# Design review: a minibinder against an Aha1-like domain protein

The target was Activator of Hsp90 ATPase homologue 1/2-like C-terminal domain-containing protein.

Target sequence: MSHDAHFTHAHMVRFDRPLAATPKKVWAVLTDFTRLPGWYGGDSGLEGGEGGVVRLMGGHIRGTVTHWQPPRKLSYSWNVFGTNDERSPYPESYLTLELSPQGDGTMLALTHLPVLEPFEKVNAMGWHTFLDMVEAAVTGAPVEPREVYMKRNAERYGVDLNNMPR

Starting binder sequence: GFTNKLALKFIDMLEEDPIKGIEAYLDYLDKKKDEVESSAGRQYRAIERALKRKGVKFEDAAEKIKTDKAFMAAVQVKVVDVLVHHMIYE

The two are predicted to dock like this:
Amino acid sequence: MSHDAHFTHAHMVRFDRPLAATPKKVWAVLTDFTRLPGWYGGDSGLEGGEGGVVRLMGGHIRGTVTHWQPPRKLSYSWNVFGTNDERSPYPESYLTLELSPQGDGTMLALTHLPVLEPFEKVNAMGWHTFLDMVEAAVTGAPVEPREVYMKRNAERYGVDLNNMPR
Amino acid sequence: GFTNKLALKFIDMLEEDPIKGIEAYLDYLDKKKDEVESSAGRQYRAIERALKRKGVKFEDAAEKIKTDKAFMAAVQVKVVDVLVHHMIYE
């Protein structure tokens, strides 16, 4: 057995999502405290600017803004907390959202890393669900309840909602 | 304990009739409120805290959702947040 470093791999999830809305309009949906609850869920907000506080879904997700370049780039850390206000053993991760003009619309690039390998499909399902909701919001369509998109995306990624990884 | 199957049952009820789904879930949680270390007990306290921030007592929520559509929608979002969080992380 060697005592030298071992090189291994970290997993990430990546989405490249074209949206039929301008970068400014997409940015507003992603960052405005009146808009966040519509797709992240209630008690969701973030404080603009590097070092800003991120608190989503009633504090189930907590983080800090690590990059802020409106209307093009936003990054923040992602920390999972249980309903008892305890930090989950799930490791800290980082979400990056990049917007570039594409015709009259926007290309949104979402990157979330690291993703633990057993949770790759669940992570993909989760972000796909939020992105479906963002798309509805930016195009002015009714945003359906999260479970409507979640059930569809569970099938898409082969996630058994009754027996999810633990 | 609180299973993903049970969480999905409540989610299905919410899709059919949000008022009936919320009522059923809150009634279930009220019966579990004294269980300090269970998932349901923790869920009860999370919902109670969210309602308290809105100035609503837990026992009053089921009646209020029937007459206040904005409040009903906000409660539905919170209930789904709690259920989905359990399914993914608990």

Binding was never measured, and every structure and outcome described here was predicted computationally.

## 1. D12P

In the starting design, which served as the first template, D12 on binder helix 1 formed a salt bridge with target K151. With proline there, the variant was predicted to bind more weakly and was set aside. It could not be placed reliably on the target. Proline removes the charge and a backbone hydrogen bond donor, so both the bridge and the helix may have suffered.

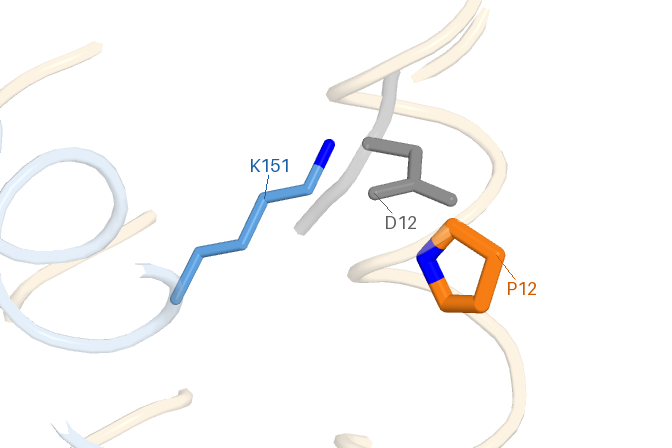
D12P beside target K151, with the old side chain in gray, the new one in orange and the target in blue. Each close-up shows one of several predicted models, with close polar atoms joined by dashes; the description keeps to bonds found in a majority of the models.

## 2. L14Y

L14, also on helix 1, only grazed target E147. Replacing it with tyrosine gave weaker predicted binding, and leucine stayed. No dependable binding position emerged. So marginal a contact explains little, though the larger ring may have disturbed the binder's own packing.

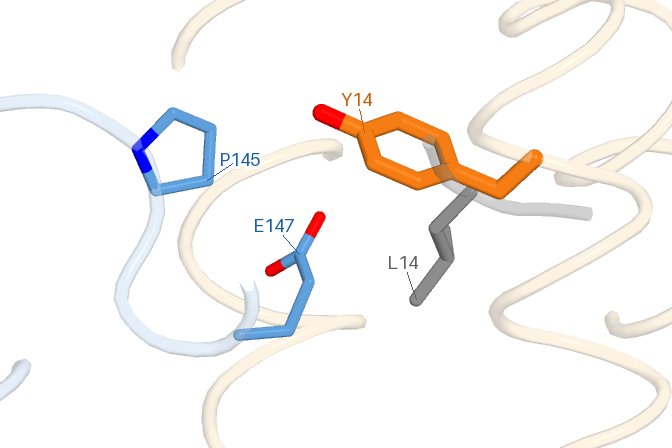
L14Y with target P145 and E147.

## 3. R42H

R42 on binder helix 3 rested against N84 in a target loop. The histidine variant was predicted to bind much more tightly and became the template. H42 lay against both T83 and N84, suggesting that a compact ring fitted this loop better than a long, flexible, charged chain.

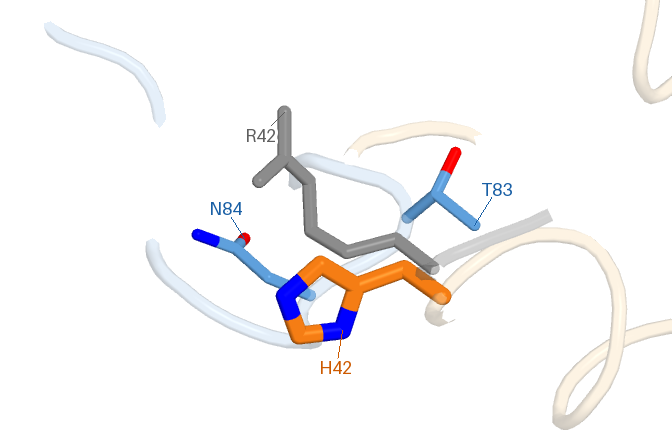
R42H with target T83 and N84.

## 4. H86P+I88T

Both changes fell on binder helix 5, where H86 had no consistent target contact and I88 touched target V122 and M164. The pair was predicted to bind much more weakly and was dropped. The modelled complex was too uncertain to assign contacts. Proline could have distorted the helix, and threonine could have weakened a hydrophobic patch, but their effects were not separated.

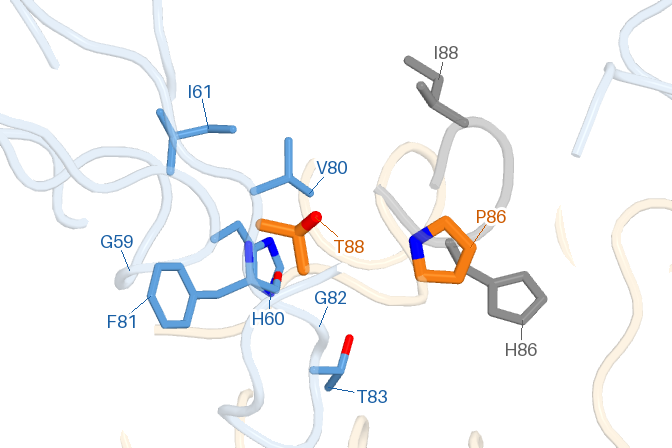
H86P+I88T laid onto the template's pose, with target residues including H60, V80, F81 and T83.

## 5. V80H

The binder's V80, on helix 5, sat against target R146. With histidine in its place, the binder was predicted to bind much more weakly, so valine was retained. No reliable arrangement of the complex was found. A larger, polar ring was probably a poor substitute for a small hydrophobic group beside the arginine.

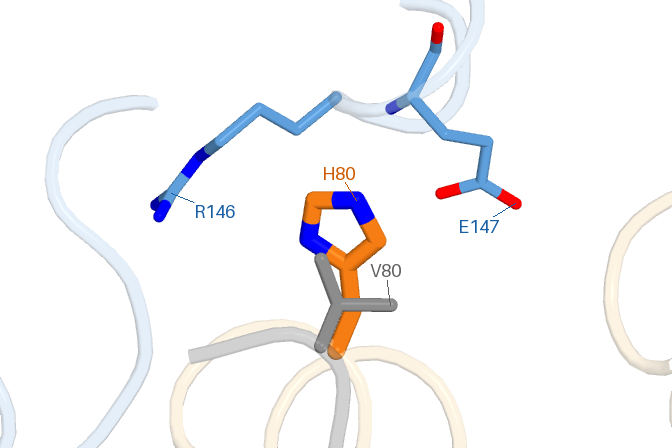
Binder change V80H with target R146 and E147.

## 6. Q43G

Q43 on helix 3 made only glancing contact with target T83. Predicted binding was much weaker with glycine, and the template stood. G43 had no stable target contact, and on helix 5, binder V80 lost target R146 while binder Y89 lost target Y90. Glycine tends to destabilize helices, so a looser helix 3 may have unsettled the wider binding face.

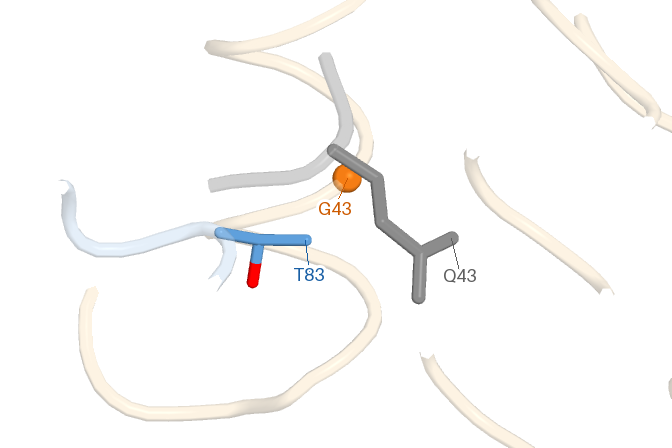
Q43G with target T83.

## 7. L8V+E15I

On helix 1, L8 touched target L161 and N162, while E15 lay against target E147 and K151 and formed a salt bridge with the lysine. This variant was predicted to bind more tightly, and both changes were carried forward.

V8 and I15 kept the same neighbors, minus the salt bridge, and binder N4 gained a hydrogen bond to target R166. Isoleucine may have relieved repulsion from E147 while covering the aliphatic parts of both target side chains. Neither change was tried alone, so the gain belonged to the pair.

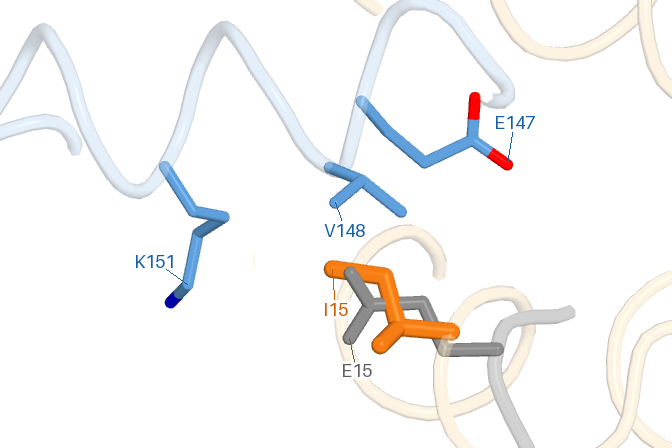
E15I with target E147, V148 and K151.

## 8. E90I

The binder's last residue, E90, lay just beyond helix 5 and hydrogen bonded to the backbone of target T83. The isoleucine variant was predicted to bind about as tightly as the template and was not adopted.

I90 settled against target F119 and V122. Binder Q76 gained contact with target P145, binder K78 a salt bridge to target D43, and binder D81 a hydrogen bond to the target's G42 backbone. However, D81 left target M57, and binder H42 left T83 and N84. The gains and losses apparently cancelled.

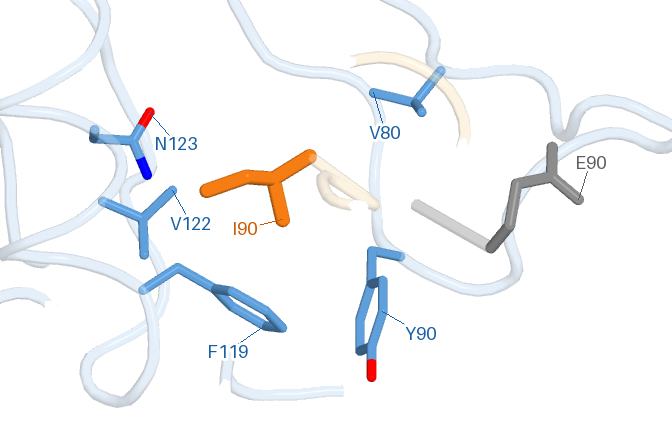
E90I, with the old binder laid onto the new pose, near target residues including F119, V122 and N123.

## 9. Q76R

Q76 on helix 5 hydrogen bonded to target E147. Arginine at this position was predicted to tighten binding and joined the template. R76 formed a salt bridge with E147 and leaned on target P145. Its positive charge probably suited the glutamate better than a neutral amide, with the longer chain adding contact against the proline.

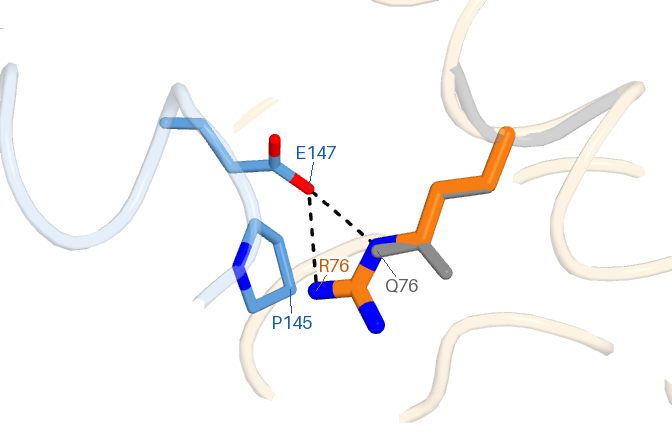
Q76R with target P145 and E147.

## 10. D12G

Binder D12 still paired with target K151 in the updated template. When it became glycine, the variant was predicted to bind more weakly and was discarded. G12 made no lasting target contact, and the binder sat differently on the target. Losing the salt bridge, perhaps together with greater flexibility in helix 1, was the likely cause.

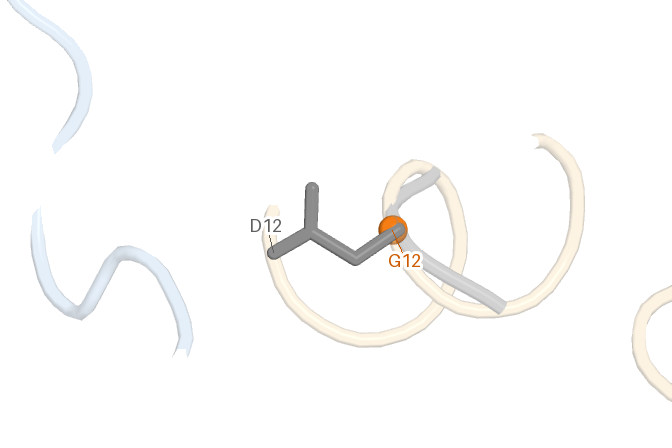
D12G, with the old binder laid onto the new pose and no target residue near enough to draw.

## 11. H42R

This change restored the original arginine where binder H42 contacted target T83 and N84. The reversion was predicted to bind more weakly, so histidine remained. R42 only brushed those residues, although binder D81 gained a salt bridge to target R146. The result supported the idea that the ring fitted this loop more closely.

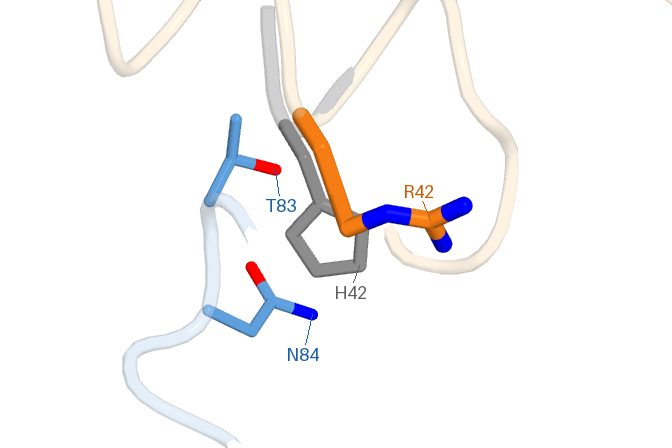
H42R with target T83 and N84.

## 12. N4T+E90Q

N4, early in helix 1, hydrogen bonded to the target's R166 and L161 backbone and touched its N162. At the binder's other end, E90 bonded to the target's T83 backbone. Changing both gave much weaker predicted binding, and neither was kept.

T4 retained only the N162 contact, Q90 merely skimmed R166, and binder M87 lost target M164. Threonine may have been too short to replace the asparagine's hydrogen bonds, but the lost T83 bond could also have contributed.

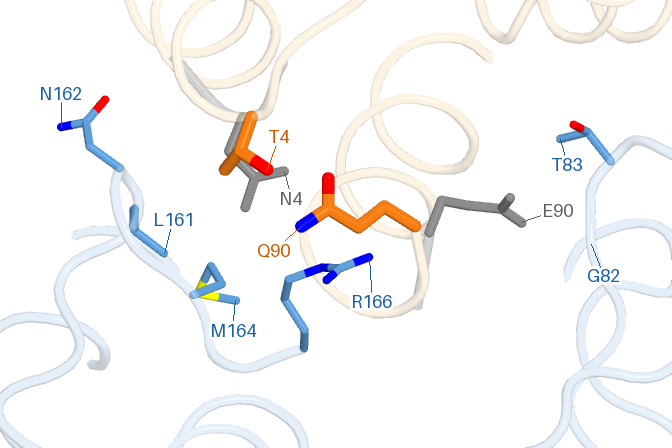
N4T+E90Q with target residues including T83, L161, N162 and R166.

## 13. D12N+V84L

Binder D12 supplied the salt bridge to target K151, and V84 on helix 5 nestled against target R146 and M150. The double variant was predicted to bind much more weakly, leaving the template unchanged.

N12 held K151 through a hydrogen bond, and L84 kept valine's neighbors. Binder D81 gained a salt bridge to R146, but binder N4 lost its bond to target L161, and binder H42 lost target T83. The missing charge, the bulkier leucine or both could have been responsible.

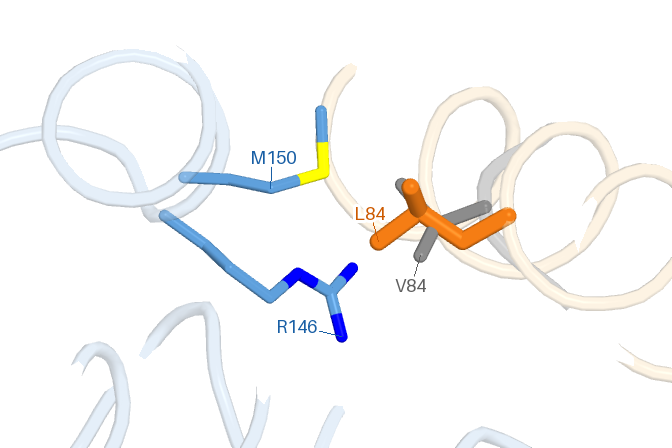
V84L with target R146 and M150.

## 14. V84F

Here binder V84, against target R146 and M150, was changed alone. Phenylalanine was predicted to weaken binding greatly and was rejected. F84 kept M150 but exchanged R146 for target E147. Binder I11 gained contact with target K151, and binder D81 bridged to R146. Despite those additions, the ring was probably too large to let helix 5 sit well against the target helix.

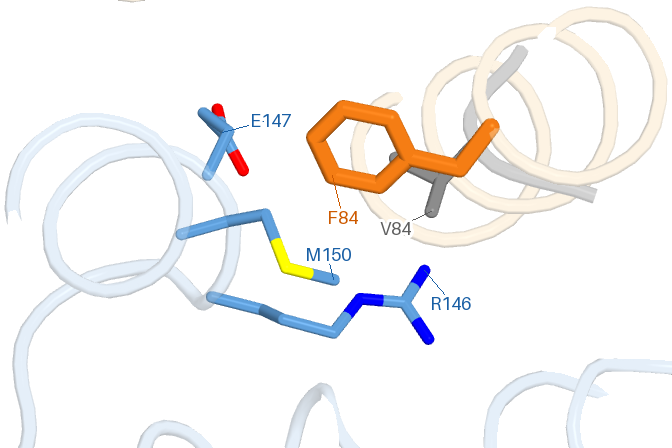
V84F with target R146, E147 and M150.

## 15. H42K

Lysine replaced binder H42, which lay against target T83 and N84. The variant was predicted to bind more weakly, and H42 was retained. Like arginine, K42 made only faint contact with the loop. Both flexible cations fell short of histidine, suggesting that shape mattered more here than positive charge.

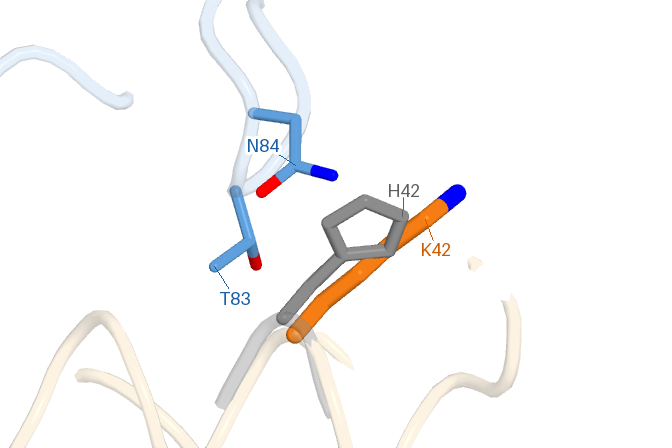
H42K with target T83 and N84.

## 16. I88V

In this template, I88 near the end of helix 5 contacted target V122. Shortening it to valine gave weaker predicted binding, so isoleucine stayed. V88 still touched V122 and also reached target M164, so the contacts did not explain the decline. The smaller side chain may have filled the hydrophobic site less completely.

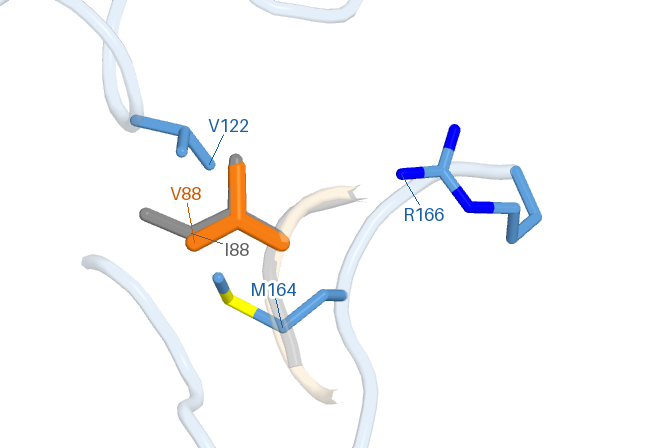
I88V with target V122, M164 and R166.

## 17. R76I

Binder R76 rested on target P145 and formed a salt bridge with target E147. With isoleucine, the binder was predicted to bind much more weakly, and arginine was kept. I76 scarcely reached E147 and no longer met P145; a new bridge from binder D81 to target R146 did not compensate. The order of arginine, glutamine and isoleucine was not compared in a single step, but arginine's advantage over both suggested a need for reach and positive charge.

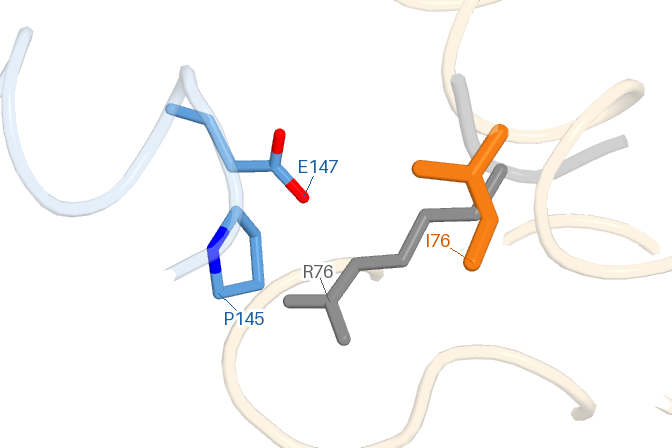
R76I with target P145 and E147.

## 18. H85F

H85 on helix 5 touched target H60 and hydrogen bonded to the backbone of target F81. The phenylalanine variant was predicted to bind more weakly and was not carried forward.

F85 contacted target H60, V80, F81 and G82, but its ring could not make the hydrogen bond. Binder D81 traded target M57 for polar links to target G42 and R146, and binder M87 lost target M164. Broader nonpolar contact apparently did not replace histidine's specific bond to the strand.

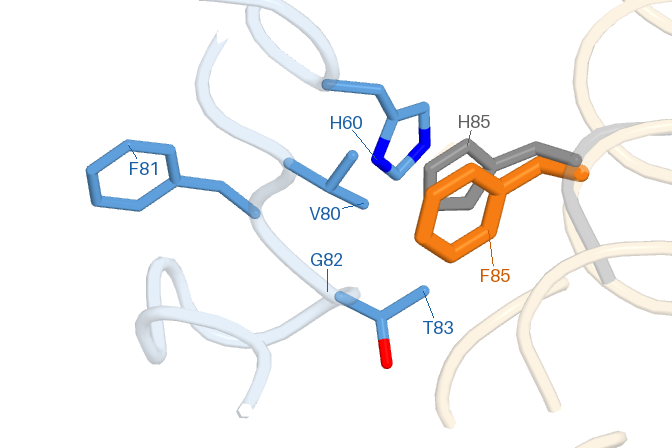
H85F with target H60, V80, F81, G82 and T83.

## The final template and what the predictions favored

The best design was variant 9, which carried L8V+E15I+R42H+Q76R relative to the start. It was predicted to bind much more tightly than the starting binder, and its interface was modelled with confidence.

Final binder sequence: GFTNKLAVKFIDMLIEDPIKGIEAYLDYLDKKKDEVESSAGHQYRAIERALKRKGVKFEDAAEKIKTDKAFMAAVRVKVVDVLVHHMIYE

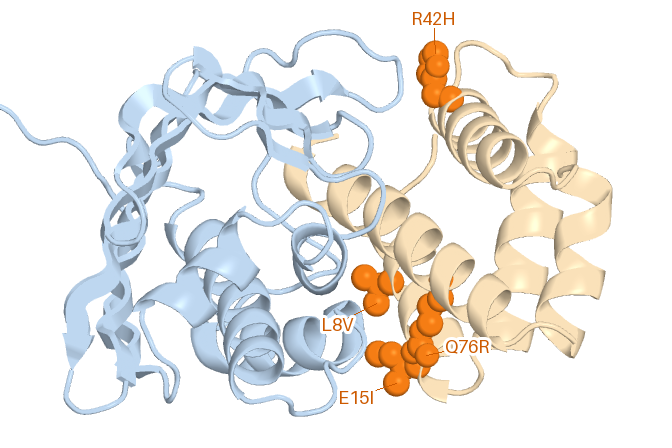
The final complex, with the target in pale blue, the binder in pale orange and side chains that differ from the start as orange spheres.

Binder helix 5 carried much of the interface. The predictions favored a long cation at 76 for target E147, small hydrophobic valines at 80 and 84 against target R146, a hydrogen-bonding histidine at 85 for the target's F81 backbone, and isoleucine at 88 against target V122. On helix 3, they favored histidine at 42 over arginine or lysine beside target T83 and N84. Binder K5, I11, R53, V77, D81, M87 and Y89 also made contact but were never varied.

On helix 1, the predictions favored aspartate at 12 opposite target K151, and the hydrophobic combination of V8 and I15. The hydrogen-bonding N4 appeared worth keeping, although it was changed only together with E90, a position that tolerated isoleucine.

The predictions argued against proline or glycine at the helical positions tried, larger side chains at 80 or 84, and a smaller one at 88. Extra contacts alone were a poor guide: the salt bridge from binder D81 to target R146 repeatedly appeared in variants predicted to bind more weakly.